The target is a lipoyl-binding domain-containing protein from unclassified Candidatus Rokubacteria.

Target sequence: MATVERYRFPPDLWYESREHLWVRVERGDAGGAAPDVGRDGAPTVTIGIDEMGQEALGEVVYVDLLGAGAAVRRGAALGSLEAEKMVRPVLAPVSGTLLDVNDALLAAPRLLNSDPYGAGWLVRIRASRWEAERADLLHGDEAVAAWARRELEAER

Starting minibinder: MEEYMTFEEYLEKRKDFYKFMDKFKNIPPGELSDEQQKKIKERQRHKKKLRQIMVQQELEERRRR

Nothing here was measured experimentally; the structures and the effects on binding are all computational predictions.

## Round 1: L59N and R65E

The first variant carries L59N and R65E, and its predicted binding is weaker than that of the starting design. Binder Leu59, on the second helix, lies against the target's Ala77 and Pro89, while Arg65 at the C-terminus forms a salt bridge with target Glu19. The variant cannot be placed reliably, so the explanation rests on those old contacts. Asparagine is polar for such a greasy spot, and glutamate would face a like charge. Either could be responsible.

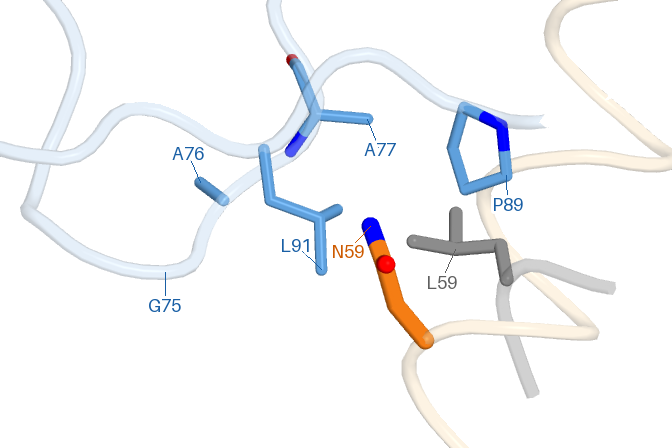
L59N near target Ala77, Pro89 and Leu91, with the old side chain in gray, the new one in orange and target residues in blue. Dashes in these pictures mark polar contacts in a single prediction; some don't hold up in repeat predictions, and the text doesn't count them.

## Round 2: R51E and R63H

When R51E and R63H are introduced into the parent sequence, still the starting design, predicted binding declines. Binder Arg51 rests on target Tyr62 and pairs with Glu82, whereas Arg63 only grazes the target around Ala76. No dependable pose emerges. I suspect the charge reversal beside Glu82, although the mutations are not separated.

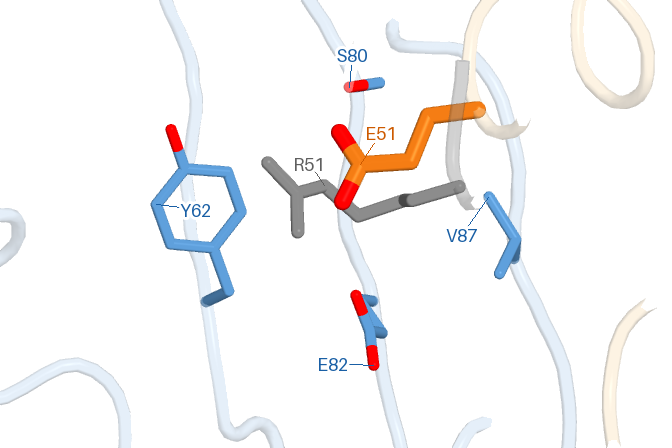
R51E with target Tyr62, Ser80, Glu82 and Val87.

## Round 3: E58L, R62E and R65W

Together, E58L, R62E and R65W hurt predicted binding. In the parent, Glu58 lies on target Arg88 and Pro89, and both Arg62 and Arg65 form salt bridges with target Glu19. The variant's position is again uncertain. Removing both arginines and putting an acid near Glu19 plausibly costs more than is gained by ending the repulsion between binder Arg62 and target Arg88.

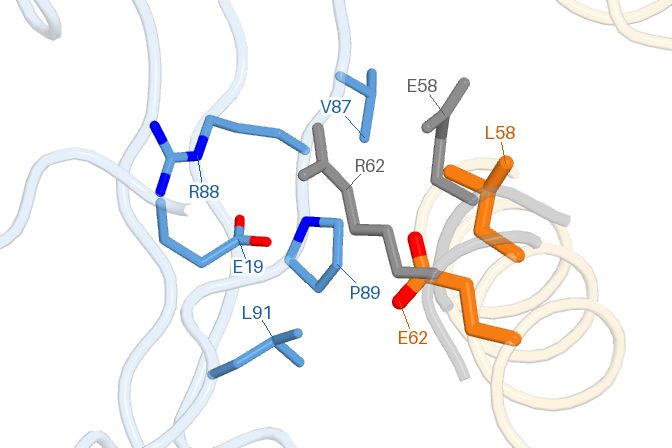
R62E and E58L with target Glu19, Arg88, Pro89 and Leu91.

## Round 4: E58S

The E58S variant is predicted to bind more strongly than the parent. Glutamate sits against target Arg88 and Pro89 without forming a salt bridge, and serine merely brushes these residues and Val87. Since less contact does better, the likely gain is relief from holding a poorly compensated charge against the target. E58S joins the parent sequence.

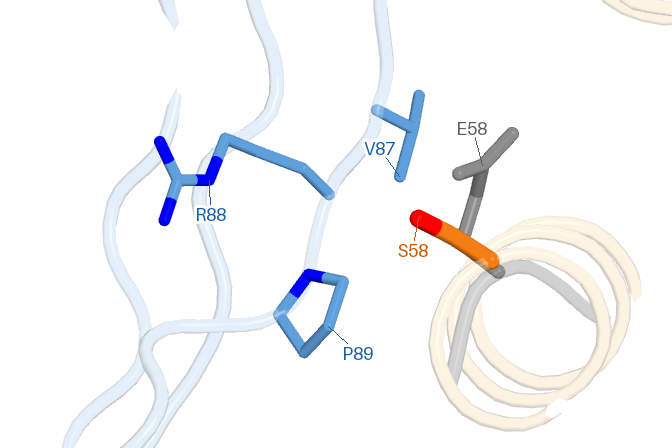
E58S beside target Val87, Arg88 and Pro89.

## Round 5: Y10H, R45E and S58Y

With Y10H, R45E and S58Y added, predicted binding improves. Binder Tyr58 reaches much farther than serine, laying its ring against target Glu19, Arg88 and Pro89 and hydrogen bonding to Glu19. On the first helix, His10 keeps the old tyrosine's contact with target Val87 but loses its hydrogen bond and packing with Glu82. Position 45 has no lasting target contact either way.

The neighbors adjust too. Binder Arg51 gains a salt bridge with target Asp64 and a hydrogen bond to Ser80, which Val55 no longer touches, and binder Arg62 moves off target Arg88. Tyr58 is the tempting explanation, but this round cannot apportion credit. All three mutations are carried forward.

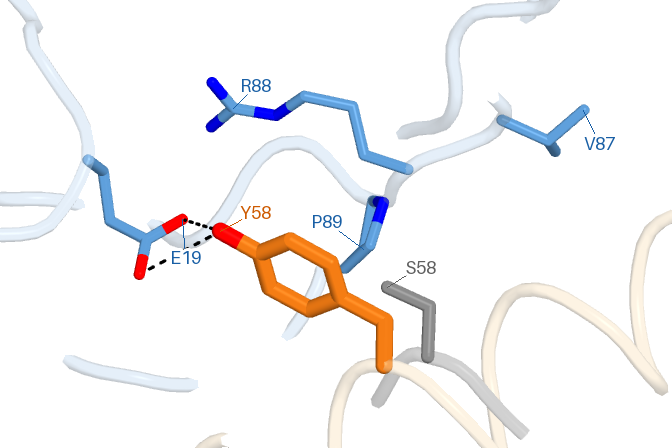
S58Y with target Glu19, Val87, Arg88 and Pro89.

## Round 6: F7M, L11K and Y18D

The combination of F7M, L11K and Y18D is neutral for predicted binding. Binder Met7 covers target Lys85 and Met86 as phenylalanine does, trading Glu84 for Val87. Lys11, replacing a leucine with no steady contact, makes a salt bridge and a backbone hydrogen bond with target Glu84. Meanwhile, Asp18 gives up the tyrosine's faint touch on target Val61 and Tyr62, and binder Arg14 loses its hydrogen bond to the Ala83 backbone. Gains and losses may cancel, and the parent is unchanged.

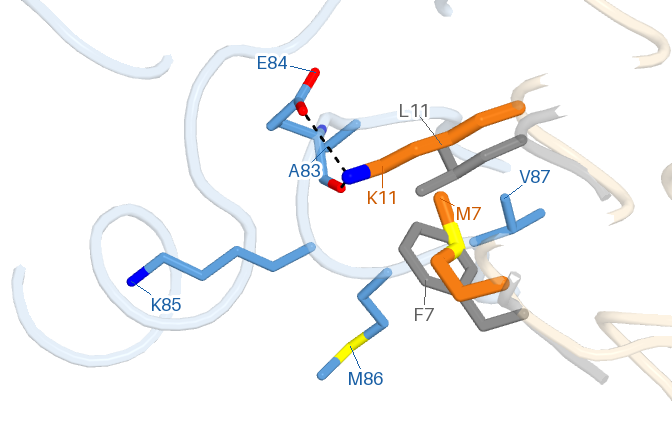
F7M and L11K along target residues Ala83 to Val87.

## Round 7: Y58H

For the Y58H variant, computed binding is far weaker than the parent's. Histidine still hydrogen bonds to target Glu19 and touches Pro89, but it no longer packs against Glu19 or Arg88. A new salt bridge from binder Arg62 to target Glu16 does not make up the difference. The hydrogen bond alone is evidently insufficient, which suggests that the coverage of the larger ring matters.

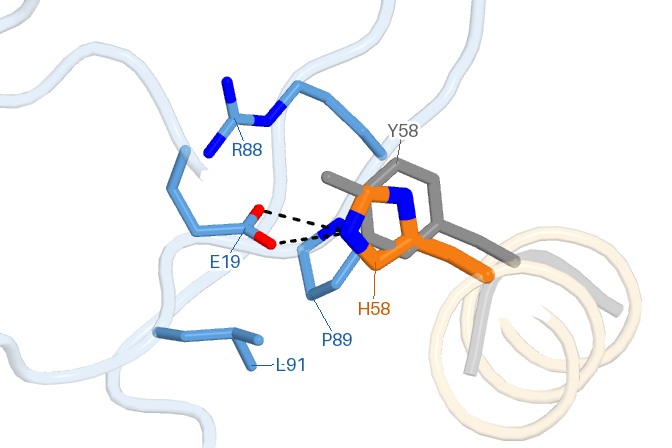
Y58H with target Glu19, Arg88, Pro89 and Leu91.

## Round 8: R51K, M54V and Y58E

When R51K, M54V and Y58E go in together, predicted binding falls sharply. No trustworthy pose is found, but the parent shows what is at stake. Lysine keeps the charge of Arg51 without the broad guanidinium group that engages target Asp64, Ser80 and Glu82. Valine has less reach toward target Val87 than Met54, and Glu58 puts an acid where the ring meets target Glu19. All three could contribute.

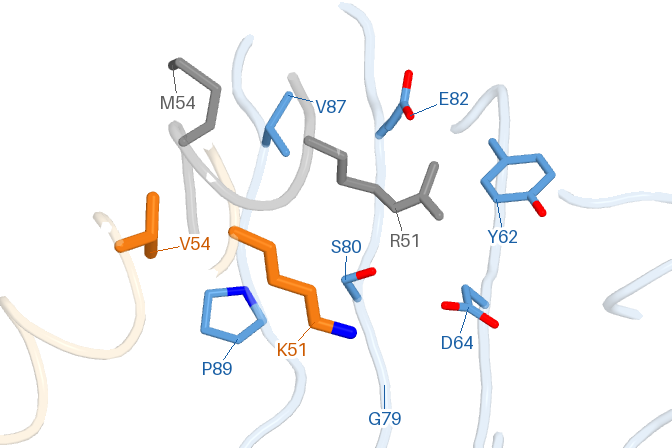
R51K and M54V, laid onto the parent's pose, with target Tyr62, Asp64, Ser80, Glu82 and Val87.

## Round 9: M54A

The M54A mutation badly hurts predicted binding. Both methionine and alanine touch target Val87, so the identity of the partner does not explain the loss. Presumably a methyl group covers much less of that hydrophobic side chain than a long, flexible methionine can.

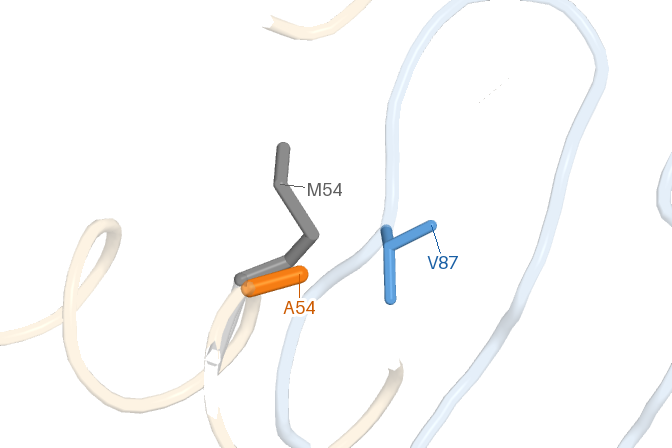
M54A next to target Val87.

## Round 10: K39E

The K39E variant is predicted to bind on par with the parent. Neither lysine nor glutamate at this second-helix position makes a persistent contact with the target, which probably explains why a full charge reversal is tolerated. The parent keeps Lys39.

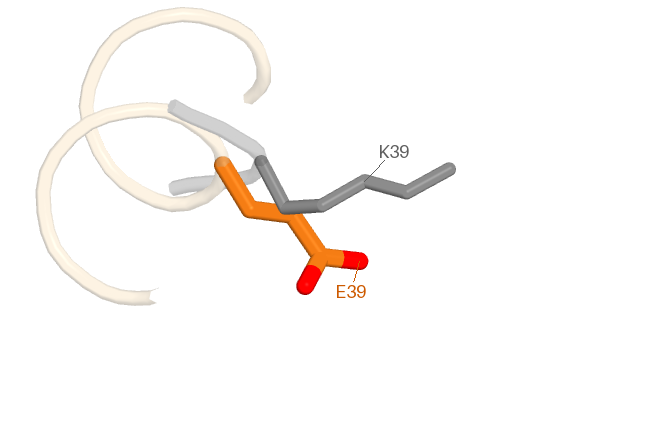
K39E, with no target residue near enough to be drawn.

## Round 11: H10F, R51I and Y58L

Once H10F, R51I and Y58L are introduced, modelled binding drops steeply. Binder Phe10 adds contact with target Glu82 to that with Val87. Ile51 lies against target Tyr62, Glu82 and Val87, but cannot make the arginine's salt bridges or its hydrogen bond to Ser80. Leu58 retains target Arg88 and Pro89 while losing Glu19, and binder Arg62 loses a backbone hydrogen bond with target Arg18. The likely lesson is that hydrophobic packing is a poor substitute for polar partners at these acidic sites.

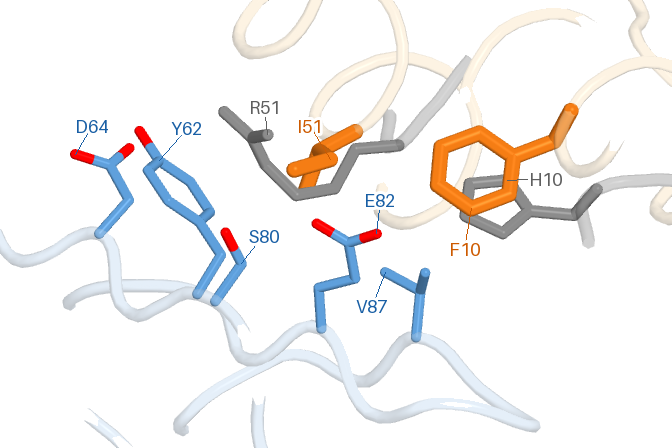
R51I and H10F with target Tyr62, Asp64, Ser80, Glu82 and Val87.

## Round 12: K47M

The K47M mutation makes no real difference to predicted binding. Binder Lys47 forms a salt bridge with target Glu82, which methionine hardly reaches. Instead, binder His10 hydrogen bonds to Glu82 and Arg14 packs against it, while Arg51 lets go of target Asp64 and Ser80. With other binder residues attending to Glu82, this particular salt bridge appears dispensable. The mutation is not kept.

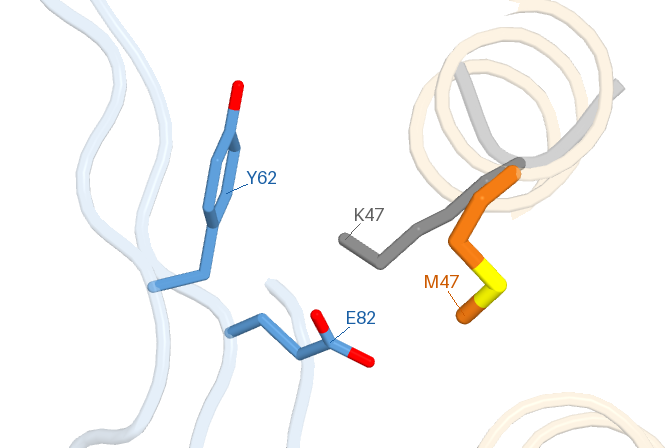
K47M near target Tyr62 and Glu82.

## Round 13: R14Q and R62A

With R14Q and R62A, the variant's predicted binding is much weaker than the parent's. Binder Arg14 touches target Val61, pairs with Glu82 and hydrogen bonds to the Ala83 backbone. At the other end of the interface, binder Arg62 pairs with target Glu19 and lies against Arg18 and Leu91. The variant has no well-defined pose. Losing a positive charge at both acidic sites is a reasonable explanation, though the share of each is unknown.

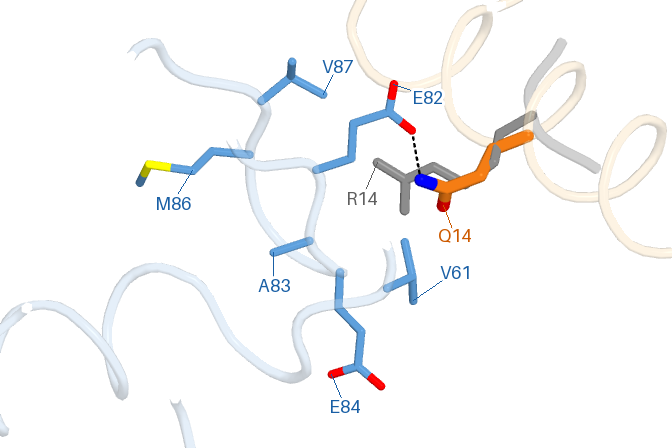
R14Q with target Val61, Glu82, Ala83, Glu84 and Val87.

## Round 14: M54R

When M54R is made in the parent, predicted binding declines. The new arginine still contacts target Val87, and binder Arg51 now does too. Arginine's aliphatic stem may partly stand in for methionine, which would explain a milder loss than with alanine, but its charged tip finds no partner. The position seems to want both length and nonpolar character.

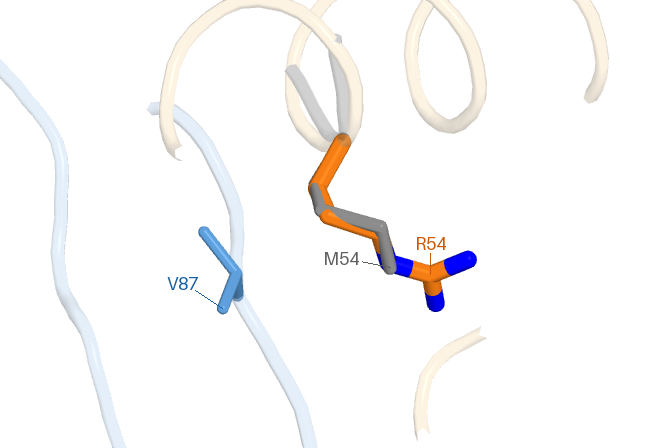
M54R next to target Val87.

## Round 15: M1S and H46I

The pair M1S and H46I helps predicted binding. Neither the binder's N-terminal residue nor position 46 on the second helix holds a steady target contact, before or after, so the contacts do not explain the gain. An effect on the binder's own fold is possible but not shown. Both mutations enter the parent sequence.

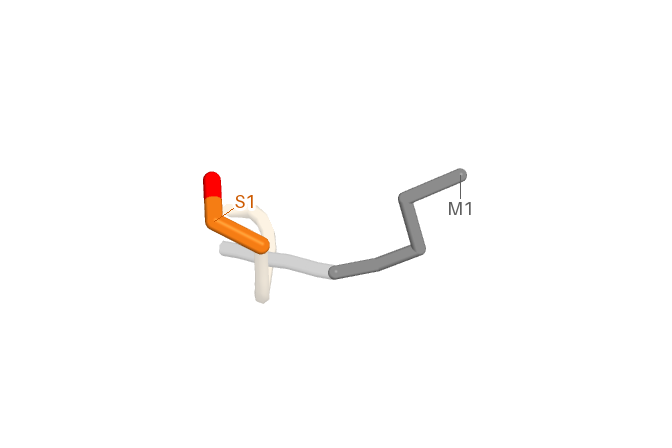
M1S, with no target residue close enough to appear.

## Round 16: R51L

The R51L variant is expected to bind far more weakly than the new parent. Arginine spans target Tyr62, Asp64, Ser80 and Glu82, with salt bridges to both acids and a hydrogen bond to the serine. Leucine makes none of these contacts, and the binder shifts so that it meets target Ala77 instead. Binder Arg14 and Tyr18 settle against target Tyr62, while Arg14 loses the Ala83 backbone and Lys47 loses its salt bridge with Glu82. Arg51 thus appears to hold the whole binder in register.

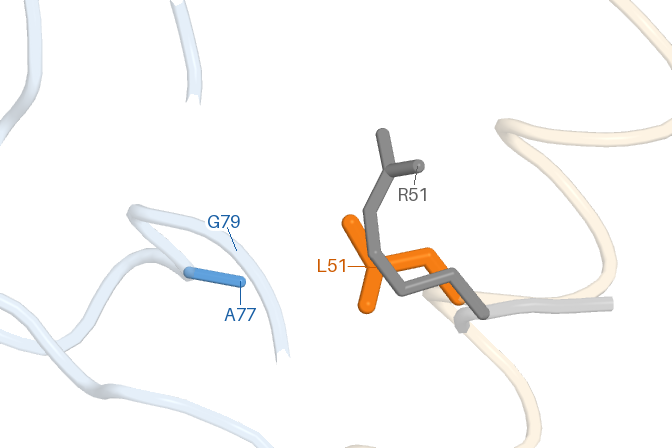
R51L, with the old binder laid onto the new pose, near target Ala77 and Gly79.

## Round 17: Y58F, L59F and R62I

When Y58F, L59F and R62I are introduced, predicted binding suffers a large loss. Binder Phe58 stays on target Arg88 and Pro89 but, lacking the hydroxyl, no longer engages Glu19. Phe59 adds target Ala77 to the leucine's contacts with Pro89 and Leu91. Ile62 only skims target Leu91, giving up the arginine's contacts with Arg18 and Glu19. Abandoning Glu19 from both positions probably outweighs the extra hydrophobic contact.

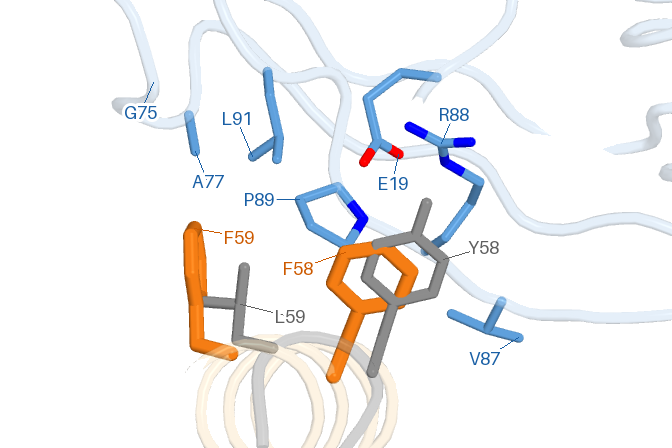
Y58F and L59F with target Glu19, Ala77, Arg88, Pro89 and Leu91.

## What the target wants

The best design is the one from round 15, carrying M1S, Y10H, R45E, H46I and E58Y relative to the start. Its predicted binding is far better than the starting design's, and its interface is modelled with confidence.

Final sequence: SEEYMTFEEHLEKRKDFYKFMDKFKNIPPGELSDEQQKKIKERQEIKKKLRQIMVQQYLEERRRR

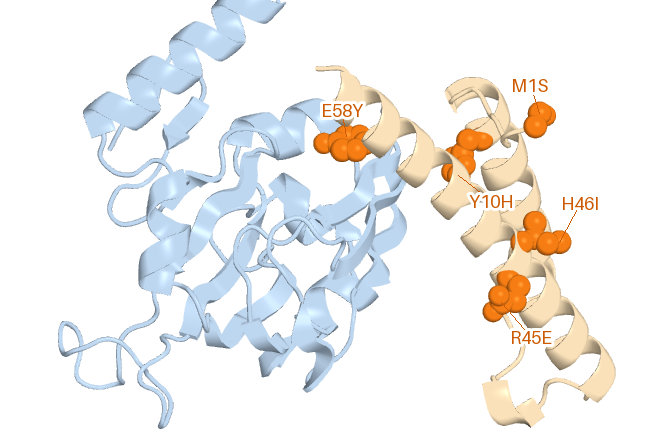
The final complex, with the target in pale blue, the binder in pale orange and the side chains that differ from the start as orange spheres.

The predictions favor a binder that covers the target's hydrophobic residues while giving the nearby acids polar partners. Single mutations make the clearest case at three binder positions: arginine at 51 for the patch around target Glu82, a long nonpolar methionine at 54 over target Val87, and tyrosine at 58, which lies across target Arg88 and Pro89 while hydrogen bonding to Glu19.

Binder Arg14 and Arg62, facing target Glu82 and Glu19, also look worth keeping, although they were changed only in combinations. Phe7 and His10 supply packing along target Glu84 to Val87, and Val55 and Leu59 cover Pro89, but their individual importance is untested. Binder positions 39 and 47 tolerate the substitutions tried.

The predictions argue against acids facing target Glu19 or Glu82, against shrinking or charging binder position 54, against a smaller ring at 58, and against trading the polar contacts at 51, 58 and 62 for purely hydrophobic ones.